# Fitting a minibinder to a phage HP1 protein

How should a small helical protein cover a surface where greasy side chains sit right beside acidic ones? The first kind favors being hidden from water, while the second is costly to bury without a polar partner. That was the problem posed by this site on the uncharacterized 12.7 kDa protein in the lys 3' region of Haemophilus phage HP1.

Target sequence: MEKLYLDLLITGEDITLDSGNQPLICDNRISIAQDIKHAILESGLATQLIAERSRILRRDIILQMVLLVEEDVRLIPGTVSISEERLGQLFITAETYEFGRLDELELRLNE

Starting binder, 68 residues: SEQKLKELVKIIINFDSKLFPGATKKELDRLYNRLMNIVEEGTKYLPRTLIIYRIHYATKQFMFIQQQ

A model of the two together, with the target as the first chain:
Amino acid sequence: MEKLYLDLLITGEDITLDSGNQPLICDNRISIAQDIKHAILESGLATQLIAERSRILRRDIILQMVLLVEEDVRLIPGTVSISEERLGQLFITAETYEFGRLDELELRLNE
Amino acid sequence: SEQKLKELVKIIINFDSKLFPGATKKELDRLYNRLMNIVEEGTKYLPRTLIIYRIHYATKQFMFIQQQ
Repeated sequence: MEKLYLDLLITGEDITLDSGNQPLICDNRISIAQDIKHAILESGLATQLIAERSRILRRDIILQMVLLVEEDVRLIPGTVSISEERLGQLFITAETYEFGRLDELELRLNE
Repeated sequence: SEQKLKELVKIIINFDSKLFPGATKKELDRLYNRLMNIVEEGTKYLPRTLIIYRIHYATKQFMFIQQQ
């Protein structure tokens, strides 16, 4: 892996700082995973999902999230999976062309 | 808090100036102004998490350009 896509690390929905108040860096798969979360949050679909009580309509919103995420050309089409384990807790998996399969991503929409 | 987000912006600019010593003052000032605008406009309408992701994205674009 000689190609590096340097990025700031986000942990717990915040930019991560070390004990010296310096940002931590991540790359490649973690950077792509952060972009996936950002795309979902930016779209407003997460807000729609929180407000939706119909099981059928919630599934439709999740499908829309999958289609949105699959617009990222770094991801292999058909490998994006989003599941809701409980209300407001999403788990996302996907495979990348260059860096292999992403670790399972958790997105808490809470409340 | 808006003030804590502004402190984060200052931390990021200082970090980038050290990581990329070839970056000009004009380039760093432009990034600073962009990040401050994200904070100032974002705190009016957006949840904190989305503001953080927008700061992250703008910074990543700057870092990518500096590596060219």

The binder's first helix lay against target loops, while its third met both loop and helical residues. Each mutant was made from, and compared with, the best design so far, called the parent sequence. All structures and binding effects here were inferred by computation, and none was measured.

## I11T, H56L and M63R

In helix 1, binder Ile11 touched target Leu17, Asn21 and Pro23. In helix 3, His56 hydrogen-bonded to target Asp7 and Gln34, and Met63 lay against target Leu6 and Leu8. Replacing all three was predicted to improve binding, and the mutant became the parent sequence.

Thr11 kept only Pro23, Leu56 nestled among target Asp7, Leu8, Ile10 and Ile15, and Arg63 hydrogen-bonded to the Leu6 backbone. This comparison alone could not apportion the credit.

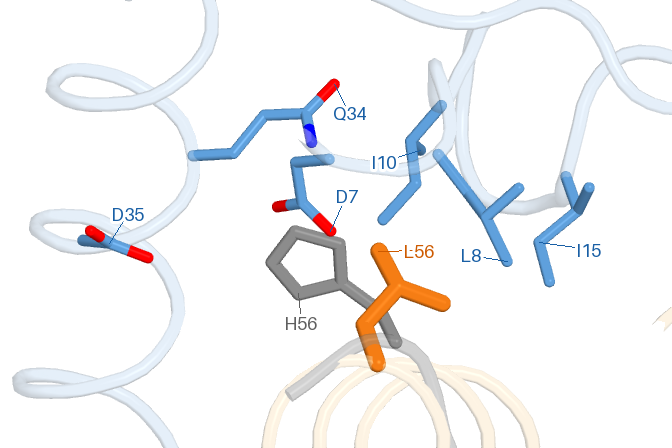
H56L, with the old side chain in gray, the new one in orange, and target residues including Asp7, Ile10 and Gln34 in blue. The close-ups each come from a single predicted structure, whose polar contacts are dashed; a bond that most other predictions lack is treated as absent in the text.

## T11I

Binder Thr11, which touched target Pro23, went back to isoleucine. The mutant came out behind in the prediction and was dropped. Ile11 regained target Leu17, but contacts shifted elsewhere too, leaving no clear explanation for threonine's advantage.

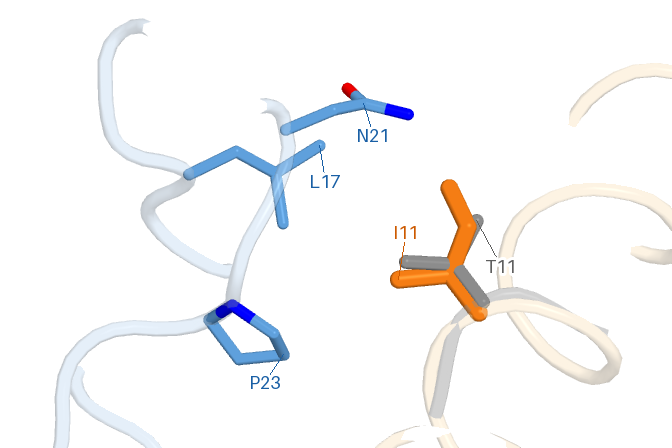
T11I beside target Leu17, Asn21 and Pro23.

## D16M, L50I and R54Q

Binder Asp16, in helix 1, had no steady partner. In helix 3, Leu50 rested on target Leu41 and Glu42, and Arg54 formed a salt bridge with that glutamate. Together, the replacements were predicted to weaken binding greatly, and none was kept.

Met16 only grazed target Leu8, Ile50 lost Glu42, and Gln54 offered a neutral hydrogen bond in place of the salt bridge. The lost charge pair was a plausible cause, though not an isolated one.

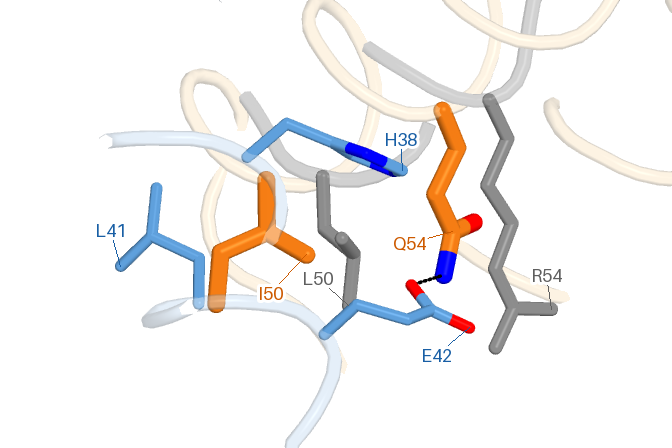
L50I and R54Q near target His38, Leu41 and Glu42.

## R54D

Here binder Arg54, the partner of target Glu42, was changed alone. By the model, this mutant was far less likely to bind, so arginine stayed. Asp54 hydrogen-bonded to target His38 but put a negative charge near Glu42. Both mutants lacking Arg54 had fared badly, suggesting that this spot favored a positive charge.

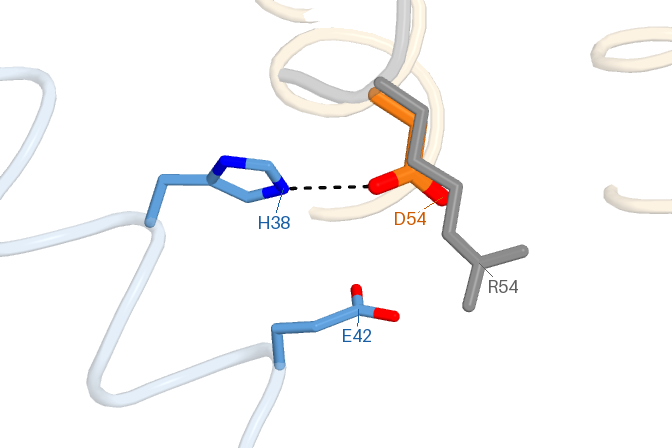
R54D with target His38 and Glu42.

## K60Y

Binder Lys60, in helix 3, formed salt bridges with target Asp7 and Asp35. Tyrosine in its place was predicted to impair binding severely and was discarded. The mutant could not be placed reliably on the target, so its contacts were unknown. A bulky neutral ring was probably a poor substitute for a positive charge between acids.

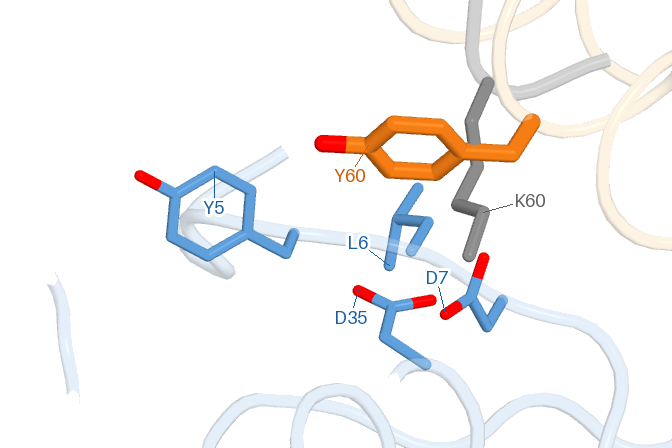
K60Y near target Tyr5, Leu6, Asp7 and Asp35.

## L19F

Binder Leu19, in helix 1, touched target Leu8 and Ile25. Phenylalanine left predicted binding about the same, and the parent sequence stood. The ring kept Leu8 and traded Ile25 for target Asp7, apparently rearranging the packing without improving it.

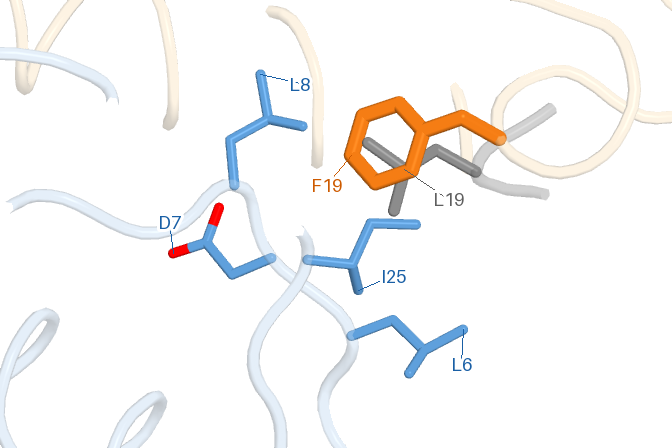
L19F among target Leu6, Asp7, Leu8 and Ile25.

## R63M

Binder Arg63, hydrogen-bonded to the backbone of target Leu6, reverted to methionine. The prediction put this mutant far behind, and arginine was retained.

Met63 still touched Leu6 but could not donate that bond, and binder Ile52 lost target Asp14 and Ile15. In this parent sequence, arginine's hydrogen bond or its charge may have helped to seat helix 3.

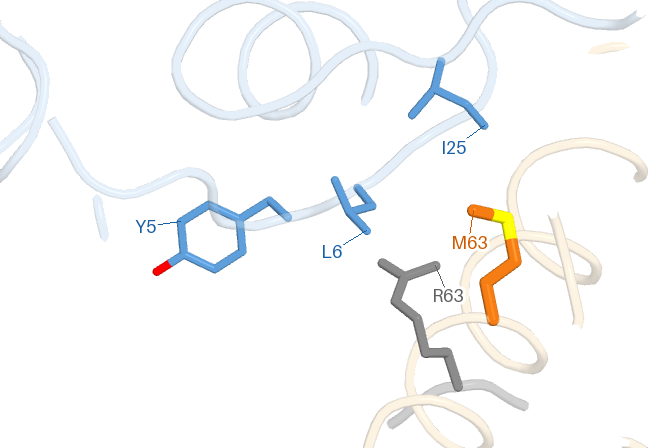
R63M beside target Tyr5, Leu6 and Ile25.

## F15N

Binder Phe15, in helix 1, lay against target Gln22 and Pro23. With asparagine there, the design was more likely to bind, by the model, and it became the parent sequence.

Asn15 kept both neighbors, while binder Lys18 gained a hydrogen bond to the Pro23 backbone and binder Leu19 reached the same proline. A smaller, polar side chain may have let the helix settle against this loop.

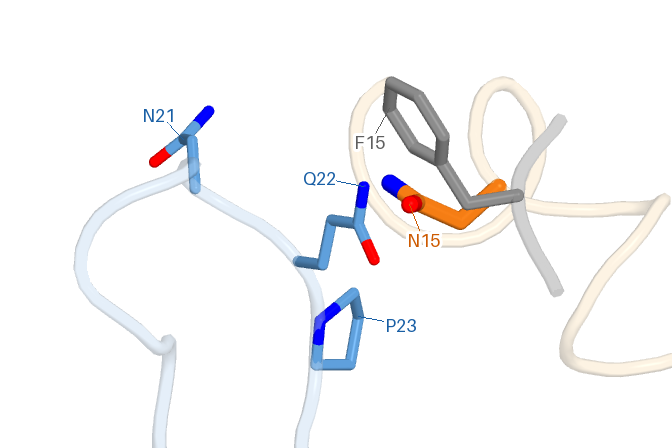
F15N next to target Asn21, Gln22 and Pro23.

## Y53N and Y57L

In helix 3, binder Tyr53 spread across target Ile10, Gln34, Lys37, His38 and Leu41, while Tyr57 leaned on His38. Replacing both rings was predicted to weaken binding sharply, and the parent sequence was unchanged. No dependable arrangement of the complex emerged. Lost coverage of the target helix was a possible reason, but neither replacement could be blamed individually.

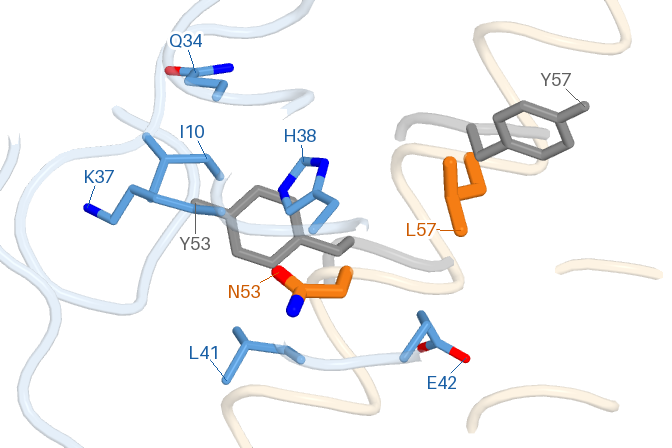
Y53N and Y57L with target residues including Ile10, Gln34, His38 and Leu41.

## L56R

Binder Leu56 now touched target Asp7, Leu8 and Ile10. Arginine came out slightly ahead in the prediction and was carried forward.

Arg56 lay along target Ile10 and Gln34 and formed salt bridges with target Asp7 and Asp35, a natural role for a long chain with a charged tip. Meanwhile, binder Lys60 lost its bridge to Asp7 and binder Arg63 lost its bond to the target backbone, which may explain the modest gain.

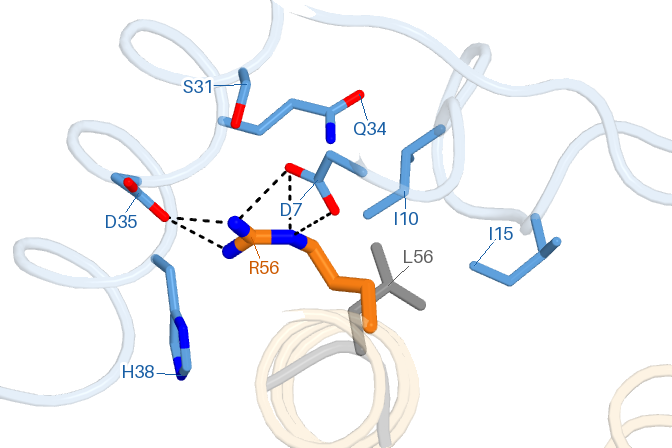
L56R amid target residues including Asp7, Ile10, Gln34 and Asp35.

## Y53Q

Binder Tyr53, still spanning target Ile10 and the helix from Gln34 to Leu41, became glutamine. This was predicted to strengthen binding slightly, and the mutant became the parent sequence. Gln53 touched only target Ile10 and His38. The contacts did not explain the gain, but the ring appeared dispensable here.

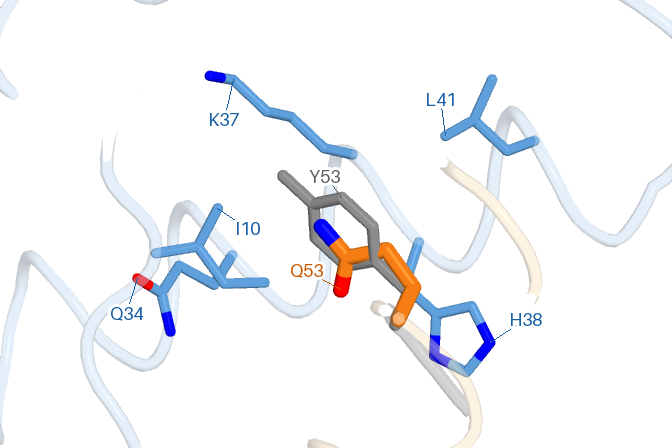
Y53Q facing target Ile10, Gln34, Lys37, His38 and Leu41.

## N15F

Binder Asn15, against target Gln22 and Pro23, returned to phenylalanine. The replacement was predicted to impair binding and was set aside. Phe15 held the same neighbors, but binder Thr11 and Leu19 both lost Pro23, consistent with the ring hindering the fit around it.

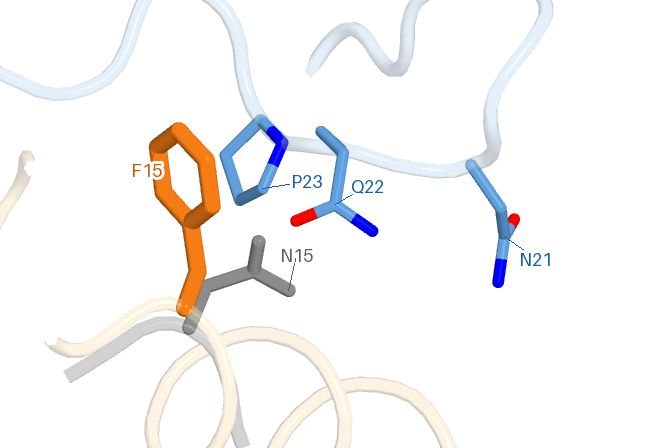
N15F beside target Asn21, Gln22 and Pro23.

## Q53Y and R63M

Binder Gln53 touched target Ile10 and His38, and Arg63 rested on target Leu6. Restoring both starting residues made the design slightly more likely to bind, by the model, and both were kept.

Tyr53 recovered target Gln34, Lys37 and Leu41, Met63 met target Leu6, Asp7 and Ile25, and binder Gln67 reached Leu6. Neither replacement could take sole credit. Methionine, so costly earlier, may have become acceptable because Arg63 had already lost its hydrogen bond and Arg56 now helped anchor the helix.

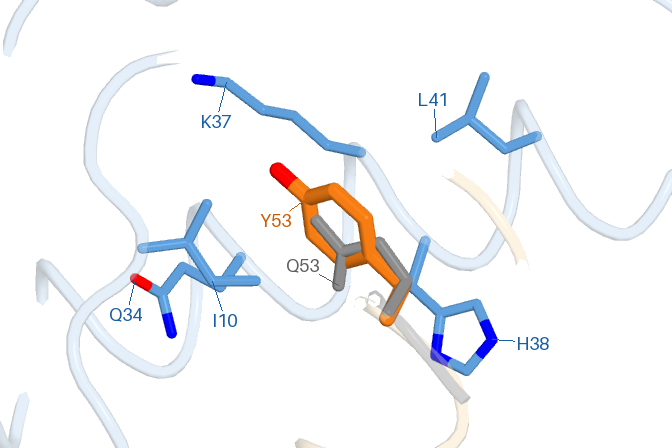
Q53Y against target Ile10, Gln34, Lys37, His38 and Leu41.

## N15F in the new parent sequence

Binder Asn15, still touching target Gln22 and Pro23, was again exchanged for phenylalanine. The mutant fell behind in the prediction, so asparagine remained.

Phe15 added target Asn21, but binder Lys18 moved its hydrogen bond from the Pro23 backbone to Gln22, and binder Leu19 lost target Leu8. Once more, the ring seemed to unsettle its neighbors.

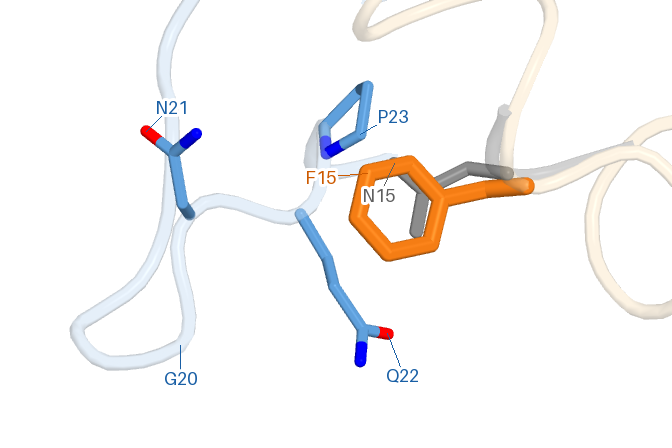
N15F along target Gly20, Asn21, Gln22 and Pro23.

## T11I in the new parent sequence

Binder Thr11, whose partner remained target Pro23, was changed to isoleucine. Predicted binding hardly moved, and threonine stayed. Ile11 added target Leu17, while binder Gln67 lost target Leu6. Threonine's earlier advantage apparently depended on the surrounding sequence.

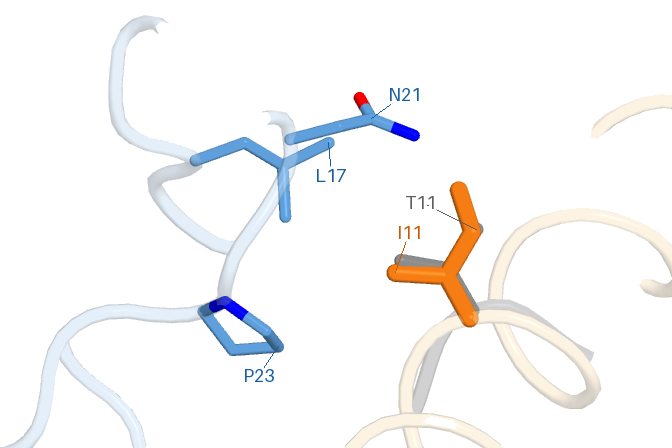
T11I near target Leu17, Asn21 and Pro23.

## The final design

Best sequence overall: SEQKLKELVKTIINNDSKLFPGATKKELDRLYNRLMNIVEEGTKYLPRTLIIYRIRYATKQFMFIQQQ

This was the mutant produced by Q53Y and R63M. It differed from the start only by I11T, F15N and H56R, yet it came out far ahead in the prediction, with a confidently modelled interface.

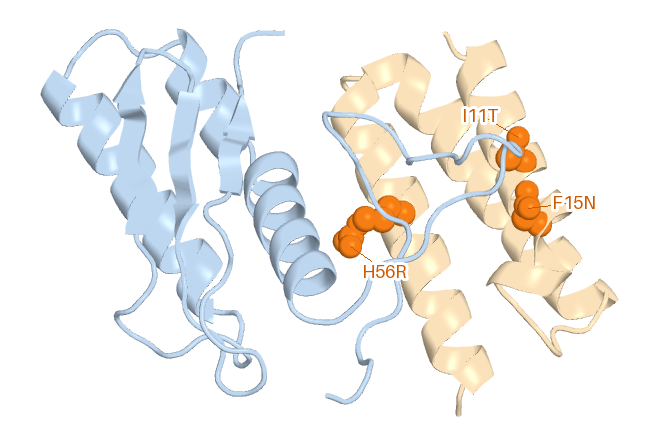
The whole final complex, with the target in pale blue, the binder in pale orange, and side chains that differ from the start as orange spheres.

## What this target wants from a binder

The predictions favored positive charges along binder helix 3: Arg54 for target Glu42, Lys60 for target Asp35 and, by a smaller margin, Arg56 for target Asp7 and Asp35. Binder Arg48 also paired with target Asp14, though it was never varied. Around these charges, binder Leu50, Ile52, Tyr53 and Tyr57 supplied packing, with glutamine also acceptable at position 53. Position 63 favored arginine while it could bond to the target backbone, and accepted methionine in a design carrying Arg56.

On binder helix 1, the predictions favored small, polar asparagine at position 15, with Lys18 and Leu19 meeting target Pro23. Threonine matched or beat isoleucine at position 11, and position 19 took leucine or phenylalanine about equally.

The predictions argued against an acid at binder position 54, tyrosine at 60, phenylalanine at 15, and shrinking the tyrosines at 53 and 57 together. Overall, they favored pairing the target's acids and leaving room for its loop over adding hydrophobic bulk.